User: The target is a DUF7426 family protein from Brachybacterium massiliense, and the sequence may be only one domain of it. The binder is an 84-residue minibinder. Here are the two chains to start from.
Target: MKDLSAFAADTLDINLGRGRKVSIDPPSAADGAKLAALVTLGAAVATNDVNDGVNAIAQNLLKDLDTEGLHRLAVGDAYDTMLEQGWPGKDVETVCTYATYYWTFGEDTADQILESREKGPRGKLRRRGRN
Starting binder: SKALLLKYILQFFAIFLGGGLDFEEVMEEVKKESGNDDFDFETLAKNPELFKKFMKKLKKKYPDKVTEEQVENMLNIRKIIFGQ

Computed backbone of the complex, before any changes:
């Protein structure tokens, strides 16, 4: 048996503070393919490349996923953990969104995207501004 | 799930434009004009006229990033998702 454990993907560990911590496993190959499909749809609109193939991707995602399934693409079983612990809906959404960026573009891009999405020009999402 | 799917597509669209698009501010403008105090993204996504207004305001606010063709493409994606 060949040992490849040194090349295995690591978990994504998120800490929102106040005891809200979650560990997210890498998405399955199937869930990863669906995440890539979401990226493809967004890119197609941005680059004006919407066609029958793109429309088919949207229909297949809609057929295969409900709301719970869409959240689970990037966070898997961590979704249930957050719900069982009674996390605010906004915190669940933040984690699902960050994980989605993390698995599709990596940590540096995900951090940058989340910071750039803070309300107002000062970029004040997680740091409480300049304090 | 249809509204959530559209939301993810819109979010990735914004990422490919380089970010910096304040969807919440534009949604608030549409909310005020609609007179609906219980306005959320699902309400916006389900209504083709409200979503069209949202996309046009987004283009007006970010004319250097959002084009008319992209607006039409996003409206078409919504139509496919919701069947209308």
């Amino acid at each position: 048996m060949k040992d490849l454990s040194a090349f295995a993907a690591d978990t994504l560990d998120i800490n929102l503070g106040r005891g809200r911590k979650v560990s997210i496993d890498p998405p399955s190959a199937a869930d990863g393919a669906k995440l890539a499909a979401l990226v493809t749809l967004g890119a197609a609109v941005a680059t004006n490349d919407v066609n029958d193939g793109v429309n088919a991707i949207a229909q297949n995602l809609l057929k295969d996923l409900d709301t719970e399934g869409l959240h689970r693409l990037a966070v898997g079983d961590a979704y249930d953990t957050m719900l069982e612990q009674g996390w605010p809906g906004k915190d669940v959404e933040t984690v699902c969104t960050y994980a989605t960026y993390y698995w599709t573009f990596g940590e540096d891009t995900a951090d940058q995207i989340l910071e750039s999405r803070e309300k107002g020009p000062r970029g004040k999402l997680r740091r409480r501004g300049r304090n | 799930s249809k509204a959530l799917l559209l939301k993810y597509i819109l979010q990735f669209f914004a990422i490919f434009l380089g970010g910096g698009l304040d969807f919440e501010e534009v949604m608030e403008e549409v909310k005020k004009e609609s007179g609906n105090d219980d306005f959320d993204f699902e309400t916006l996504a389900k209504n083709p006229e409200l979503f069209k207004k949202f996309m046009k305001k987004l283009k007006k606010k970010y004319p250097d990033k959002v084009t008319e063709e992209q607006v039409e493409n996003m409206l078409n994606i919504r139509k496919i998702i919701f069947g209308q």
What does the site look like, and where do the verdicts come from?

Advisor: The site is mostly helical. Its greasy part includes the target's Leu38, Val39, Leu41, Val45, Ala46, Leu62, Leu70 and Phe105, with Thr97, Thr100 and Tyr101 close by. Asn48, Asn55 and Gln59 add polar spots, and Arg117 and Lys119 bring positive charge. The binder covers it mainly with its first and last helices. The structures are modelled, and each verdict on binding comes from a computed interface score, not from an experiment.

User: Start on the binder's last helix, at Asn73. What does N73V do?

Advisor: It is predicted to be very harmful, so Asn73 stays. In the starting design, Asn73 hydrogen-bonds to the target's Asn48 and rests against the target's Val50. With Val73, the model finds no placement of the binder it can trust, so there are no new contacts to compare. One likely factor is polarity: valine's side chain can't form a hydrogen bond beside Asn48.

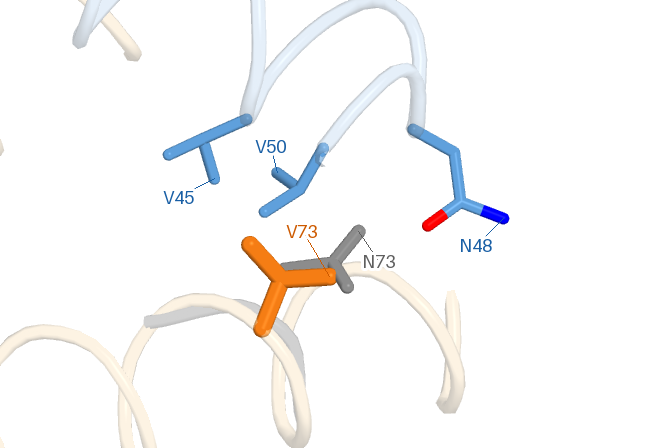
Close-up of N73V, with the old side chain in gray, the new one in orange and the target's Val45, Asn48 and Val50 in blue. Throughout, dashed lines are the polar contacts of just the one model drawn; the description keeps to bonds found in a majority of the models.

User: And N73S, at the same position?

Advisor: This swap is predicted to be helpful, and Ser73 is carried forward. The hydrogen bond to the target's Asn48 disappears here too, so losing it can't be the whole story for valine. Ser73 sits against the target's Val45 instead, while the binder's Leu5 lets go of the target's Leu70. Serine is small but still polar, which may suit a spot between Asn48 and the valines. The contacts alone don't show why it beats asparagine.

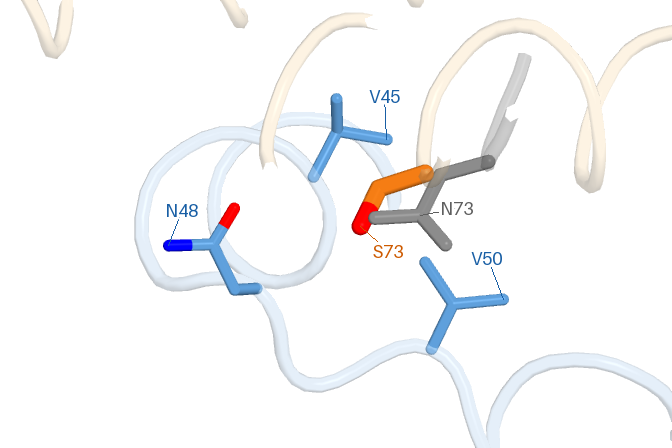
Close-up of N73S beside the target's Val45, Asn48 and Val50.

User: Next, a double mutant: I9V on the first helix and M74W on the last.

Advisor: The pair is predicted to be harmful, and neither swap is kept. Val9 still meets the target's Leu41, and Trp74 still meets the target's Val45, just as Ile9 and Met74 do. The changes are nearby: the binder's Phe16 and Gln70 both lose the target's Ala46, while Leu5 regains Leu70. Tryptophan's bulk may be crowding its neighbours, but the two swaps can't be separated.

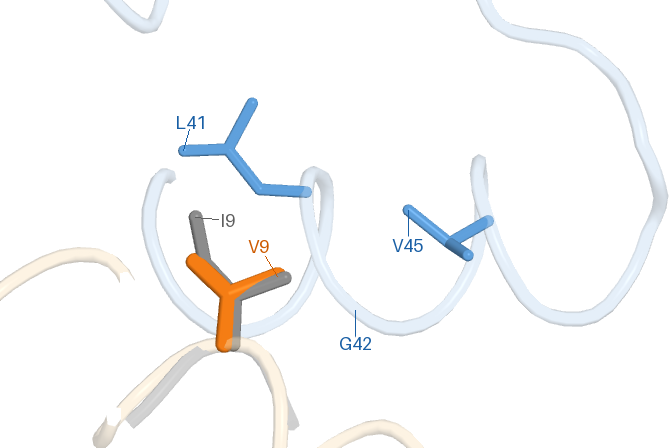
Close-up of I9V near the target's Leu41, Gly42 and Val45.

User: What about Y8Q, F13Q and M74Y together?

Advisor: Expect a very harmful result, according to the prediction; the best design so far is unchanged. In it, Tyr8 lies against the target's Thr97, Thr100 and Tyr101 and hydrogen-bonds to Thr100. Phe13 covers the target's Val45 and Ala46, and Met74 also touches Val45. The triple mutant gives no dependable placement, so its contacts can't be read. Replacing Tyr8 with glutamine removes an aromatic ring from a partly greasy surface, which may contribute, but no single swap can be blamed.

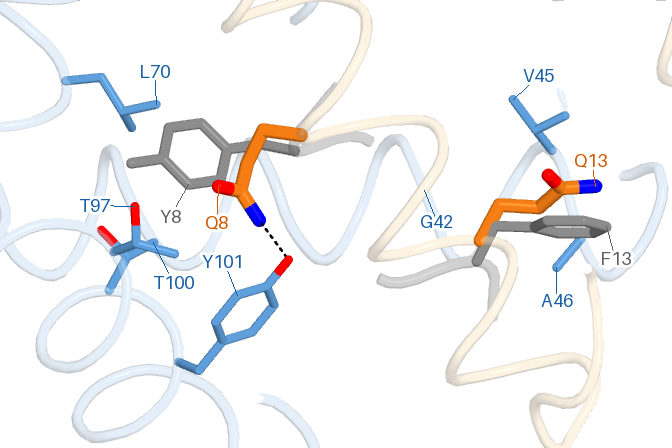
Close-up of Y8Q and F13Q, with the target's Gly42, Val45, Ala46, Leu70, Thr97, Thr100 and Tyr101.

User: Now F12M with I15V, both on the first helix.

Advisor: Together they are predicted to be helpful, and both are carried forward. Phe12 touches the target's Leu38, Val39, Thr100, Tyr101, Thr104 and Phe105; Met12 keeps only Leu38, Val39 and Phe105. Val15 holds the target's Phe105 and Ile113, trading Thr109 for Tyr101. Elsewhere, the binder's Leu5 gains Leu61 and Leu70, and Tyr8 also gains Leu70. Less bulk at these two positions may let the neighbours fit better, though the pair doesn't show which swap matters.

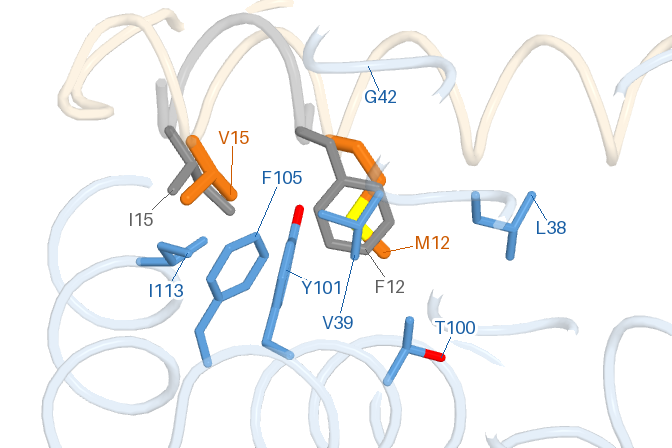
Close-up of F12M and I15V among the target's Leu38, Val39, Gly42, Thr100, Tyr101, Phe105 and Ile113.

User: Back to the last helix: I77Y plus I80T?

Advisor: That mutant is predicted to be harmful, so both isoleucines stay. Tyr77 keeps the target's Val45 and Val50. Position 80 changes more: Ile80 rests on the target's Asn55 and its backbone hydrogen-bonds to Gln59, whereas Thr80 has only a marginal touch on Asn55. New hydrogen bonds appear from the binder's Tyr8, Glu69 and Ser73, but Ser1 loses the target's Asp66 and Thr67, and Leu5 loses Leu61. Threonine is more polar than isoleucine and may cover this patch less well; Tyr77's share is unknown.

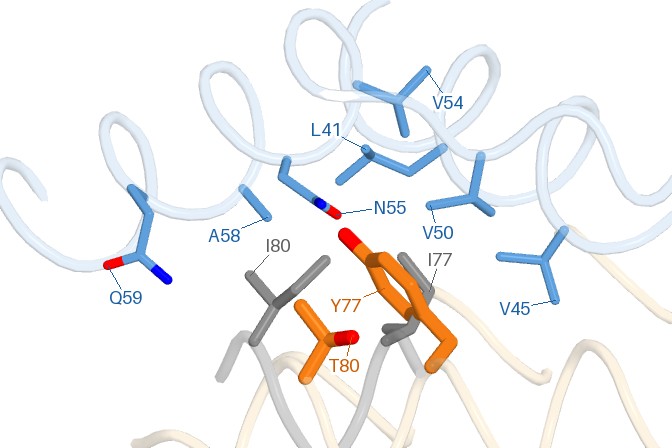
Close-up of I77Y and I80T near the target's Leu41, Val45, Val50, Val54, Asn55, Ala58 and Gln59.

User: Try Y8F, V15I and I81L in one mutant.

Advisor: Very harmful, by the prediction, and none of the three is kept. Phe8 holds the target's Leu38 and swaps Leu70 for Thr100 and Tyr101. Ile15, the original residue, now reaches only Ile113, where Val15 also meets Tyr101 and Phe105. Leu81 stays on the target's Leu62, as Ile81 does. Binder residues Ser1 and Lys2 gain hydrogen bonds at the other end of the site, yet the result is still poor. Phenylalanine lacks tyrosine's polar hydroxyl, which may matter near the target's threonines, but the swaps aren't isolated.

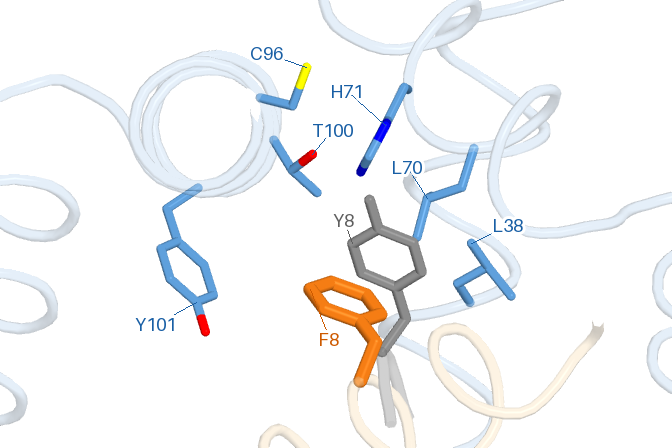
Close-up of Y8F with the target's Leu38, Leu70, His71, Cys96, Thr100 and Tyr101.

User: K7R and Q70N, then.

Advisor: This pair is predicted to be harmless, with no real change, so the best design so far keeps Lys7 and Gln70. Arg7 makes the same salt bridge to the target's Glu93 as Lys7, as its matching charge allows. Gln70 hydrogen-bonds to the target's backbone at Ala46 and also packs there, while its own backbone bonds to Asn48. Asn70 keeps that backbone bond, and its side chain reaches the target's backbone at Val45 and Ala46 as well as Asn48.

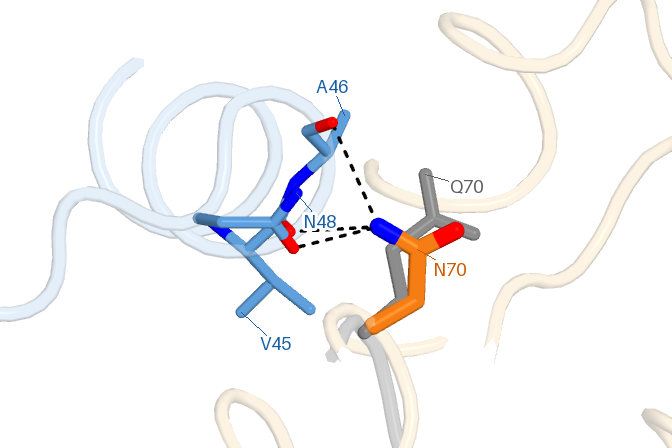
Close-up of Q70N by the target's Val45, Ala46 and Asn48.

User: What happens with F16I and Q70F?

Advisor: The two are predicted to be very harmful together, and neither is kept. Phe16 covers the target's Val39, Gly42, Ala43, Ala46 and Phe105; Ile16 gives up both alanines. Phe70 loses all of Gln70's hydrogen bonds and touches only the target's Val45. The whole binder also shifts in the model, rearranging contacts at its first residues. A phenylalanine side chain can't replace glutamine's polar bonds, a plausible part of the loss, though Ile16 may share in it.

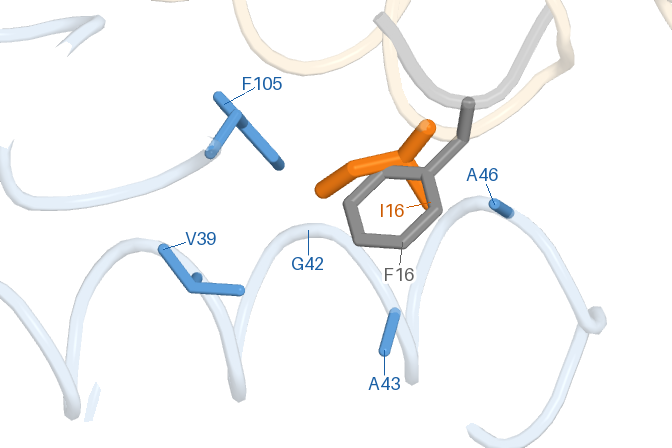
Close-up of F16I against the target's Val39, Gly42, Ala43, Ala46 and Phe105.

User: E25W on the second helix, with E69Y on the last?

Advisor: Again the prediction is very harmful, and both glutamates stay. Glu25 has no lasting contact with the target, and Trp25 only grazes the target's Pro121. Tyr69 still lies on the target's Asn48, as Glu69 does. The binder's Ser73 gains Val50 and Leu5 loses Leu61. These small shifts don't explain so large a drop, nor do they say which swap causes it.

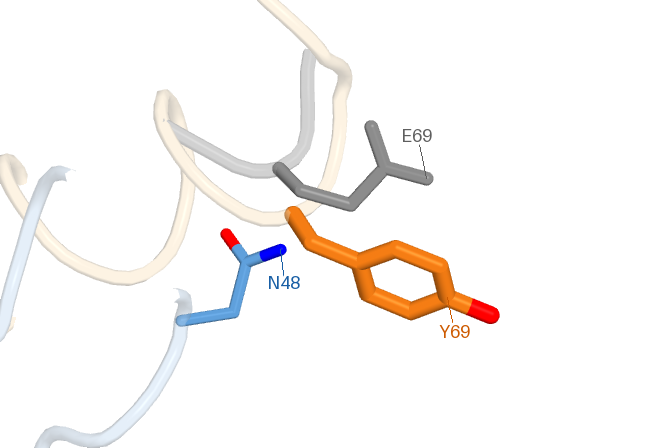
Close-up of E69Y at the target's Asn48.

User: Then take position 69 alone, with E69L.

Advisor: Alone, this swap is predicted to be very harmful, and Glu69 remains. Leu69 still touches the target's Asn48, so contact isn't what separates the two. A greasy side chain beside a polar asparagine is a likely mismatch. Farther away, the binder's Ser1 loses the target's Asp66 and Thr67, Leu4 loses Leu70, and Lys7 ends up near the like-charged Arg117. Tyr8 gains hydrogen bonds at Thr97, which evidently don't make up for it in the prediction.

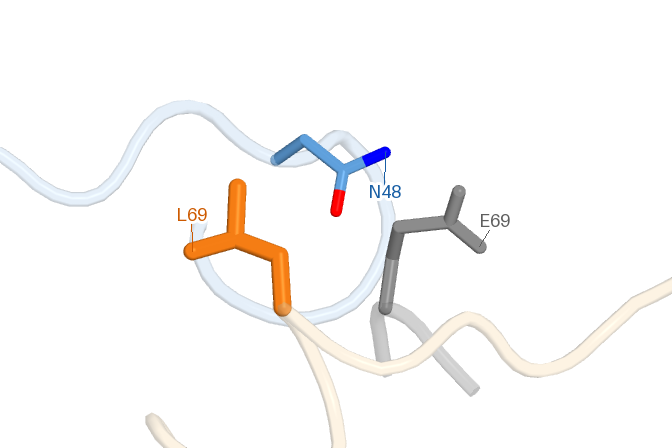
Close-up of E69L at the target's Asn48.

User: How does N76K with I80V fare?

Advisor: The pair is predicted to be helpful, and Lys76 and Val80 both go forward. Asn76 hardly meets the target's Val50, whereas Lys76 lies properly against it, perhaps because its side chain is longer. Val80 touches both Asn55 and Gln59 of the target, although the backbone bond to Gln59 that Ile80 has is gone. The binder's Ser73 also gains a hydrogen bond to Asn48. How the benefit divides between the swaps isn't known.

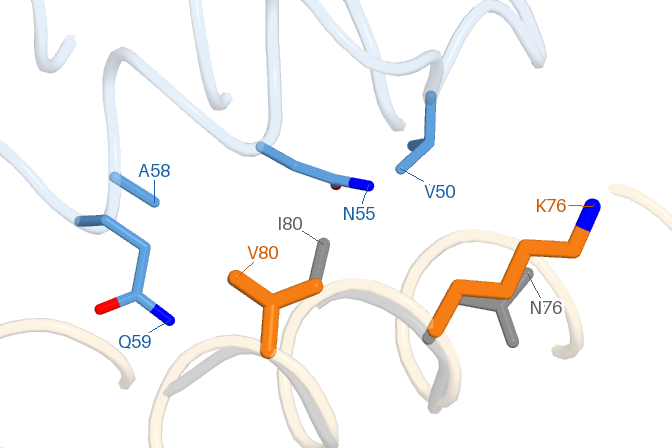
Close-up of N76K and I80V by the target's Val50, Asn55, Ala58 and Gln59.

User: Now a single swap near the start of the first helix, L5P.

Advisor: L5P is predicted to be very harmful, so Leu5 stays. Leu5 sits on the target's Leu61, Leu62 and Leu70; Pro5 meets only Leu65. The binder's Ile9, Met12 and Gln70 each pick up a contact, but Ser1, Val15 and Phe16 each lose one. Proline's smaller side chain probably fills this leucine-rich patch less well.

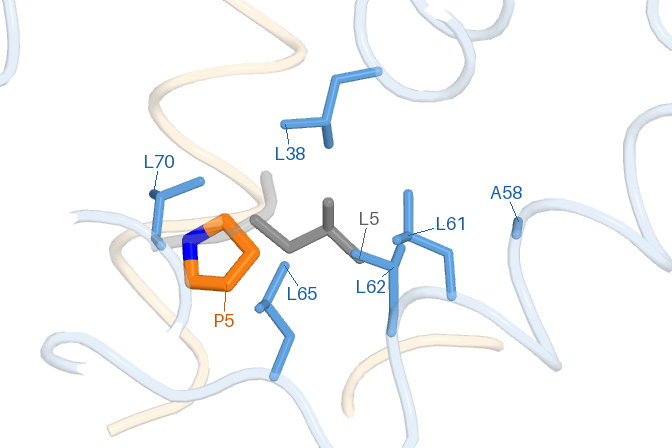
Close-up of L5P among the target's Leu38, Ala58, Leu61, Leu62, Leu65 and Leu70.

User: K7R and Q70N come up again, this time with Q11E.

Advisor: On the present best design, the trio is predicted to be helpful, and all three are carried forward. Gln11 touches the target's Tyr101; Glu11 keeps that and adds a salt bridge to Arg117, a natural match of opposite charges. Arg7 loses its bridge to Glu93 and now sits near the like-charged Arg117. Asn70 again bonds to the target's Val45, Ala46 and Asn48. Tyr8 regains Thr97, Thr100 and Tyr101, while Leu5 loses Leu61 and Leu70. Since K7R and Q70N together made no real difference earlier, Q11E is the likelier source of the gain, but the background has changed since then.

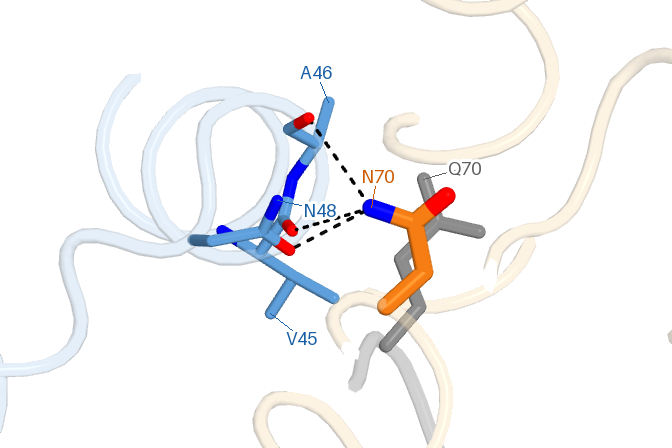
Close-up of Q70N, in the mutant with K7R and Q11E, by the target's Val45, Ala46 and Asn48.

User: And E69S?

Advisor: It is predicted to be harmless, about level with the best design so far, which keeps Glu69. Ser69 still rests on the target's Asn48, as glutamate does. Both side chains are polar, which may be enough here; the negative charge doesn't seem essential.

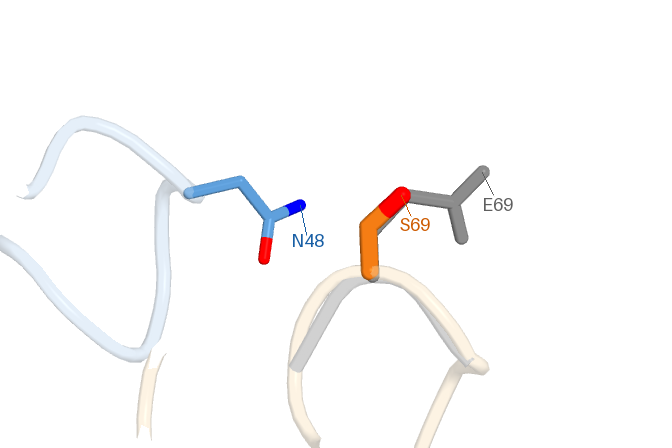
Close-up of E69S at the target's Asn48.

User: L4N and V80L together?

Advisor: The prediction calls this mutant very harmful, and Leu4 and Val80 stay. Leu4 packs against the target's Thr67 and Leu70, but Asn4 scarcely reaches them. Leu80 keeps Asn55 and regains the backbone bond to Gln59, losing its packing there. The binder's Tyr8 also gives up Thr97, Thr100 and Tyr101 for a hydrogen bond to His71. Polar asparagine is a poor match for Leu70 and may account for some of the loss, though V80L isn't ruled out.

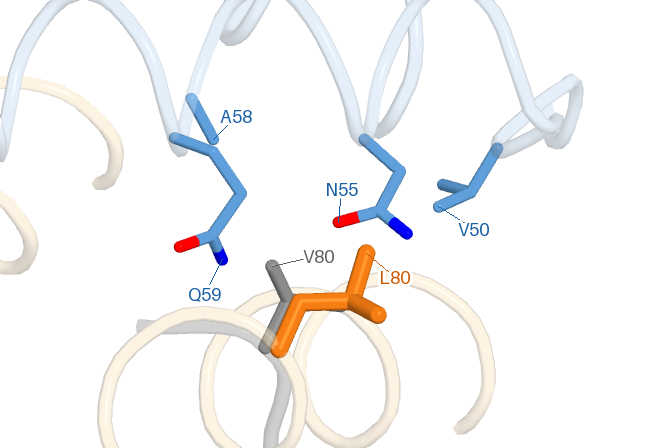
Close-up of V80L near the target's Val50, Asn55, Ala58 and Gln59.

User: What about D22E, in the loop after the first helix?

Advisor: No real change: the swap is predicted to be harmless, and Asp22 stays. Asp22 forms a salt bridge with the target's Lys119, whereas Glu22 hydrogen-bonds to the target's Ser116. Both side chains carry a negative charge, and either arrangement seems acceptable on this polar edge.

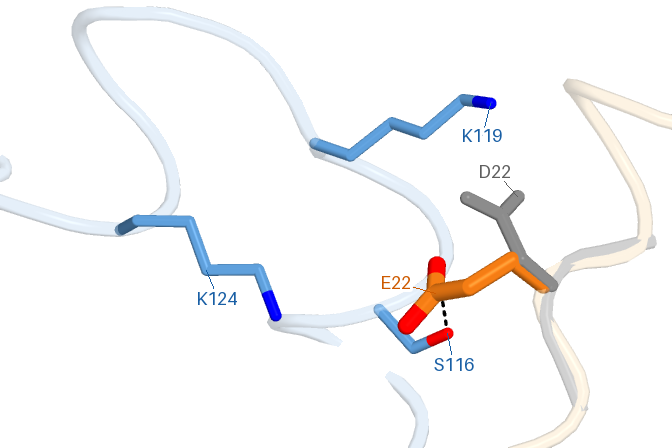
Close-up of D22E near the target's Ser116, Lys119 and Lys124.

User: F13D puts a charge where there is an aromatic ring.

Advisor: Even so, it is predicted to be harmless, and the best design so far keeps Phe13. Asp13 still touches the target's Val45 and Ala46, and adds a hydrogen bond to the backbone of Ala46. In exchange, the binder's Asn70 loses its bonds to Ala46's backbone and to Asn48 through its side chain, and Ser73 loses its bond to Asn48. The new polar contact may roughly offset the lost ones.

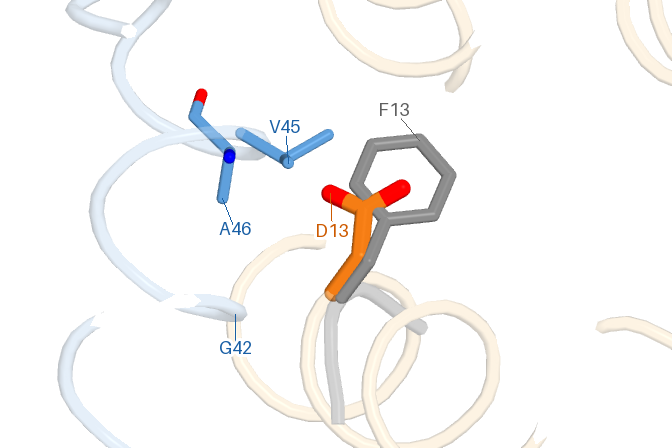
Close-up of F13D against the target's Gly42, Val45 and Ala46.

User: One more swap at position 69: E69N.

Advisor: This one is predicted to be harmless too, so Glu69 stays. Asn69 lies on the target's Asn48 just as Glu69 does. Like serine, it is polar and uncharged, in keeping with the idea that polarity matters more here than charge.

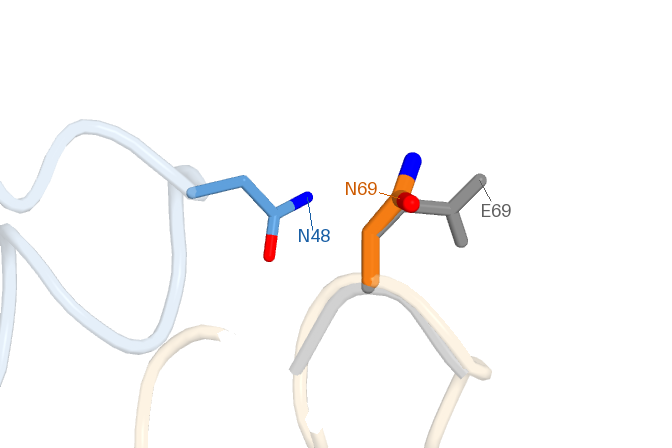
Close-up of E69N at the target's Asn48.

User: So which design comes out on top?

Advisor: The best overall is the mutant that gained K7R, Q11E and Q70N, on top of N73S, F12M, I15V, N76K and I80V. It is predicted to be far better than the starting design, with a confidently modelled interface.
Final binder: SKALLLRYILEMFAVFLGGGLDFEEVMEEVKKESGNDDFDFETLAKNPELFKKFMKKLKKKYPDKVTEENVESMLKIRKVIFGQ

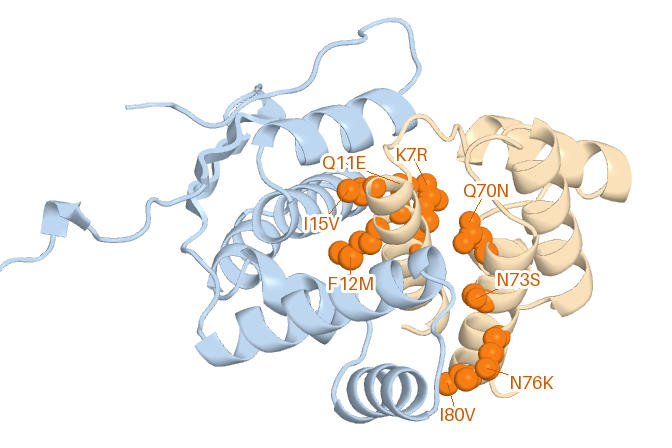
The whole final complex, with the target in pale blue, the binder in pale orange and the side chains that differ from the start as orange spheres.

User: What does this target want from a binder, then?

Advisor: The predictions favor a first helix that is greasy where it meets the target's greasy surface. Leucine at position 5 has the clearest support, since L5P alone is very harmful. Leu4, Tyr8 and Phe16 also look worth keeping, but they were only changed alongside other residues. Met12 and Val15 came in together, a hint that bulkier side chains aren't always better there. Position 13 is more tolerant: phenylalanine and aspartate score alike.

On the same helix, a glutamate at position 11 can pair with the target's Arg117, and is the likely but unproven source of that trio's gain. At position 22, either acidic residue will do.

The last helix needs more polarity. Position 73 favors a small polar serine over asparagine, and valine is to be avoided. Position 69 accepts glutamate, serine or asparagine beside the target's Asn48, but not leucine; tyrosine is doubtful, as it was tested only with E25W. At position 70, glutamine or asparagine can hydrogen-bond to the target, while phenylalanine appeared in a very harmful pair. Lys76 over the target's Val50 and Val80 by Asn55 and Gln59 are favored as a pair.

Above all, avoid judging a swap by contact alone. Leu69 touches the same target residue as Glu69, yet its prediction is far worse.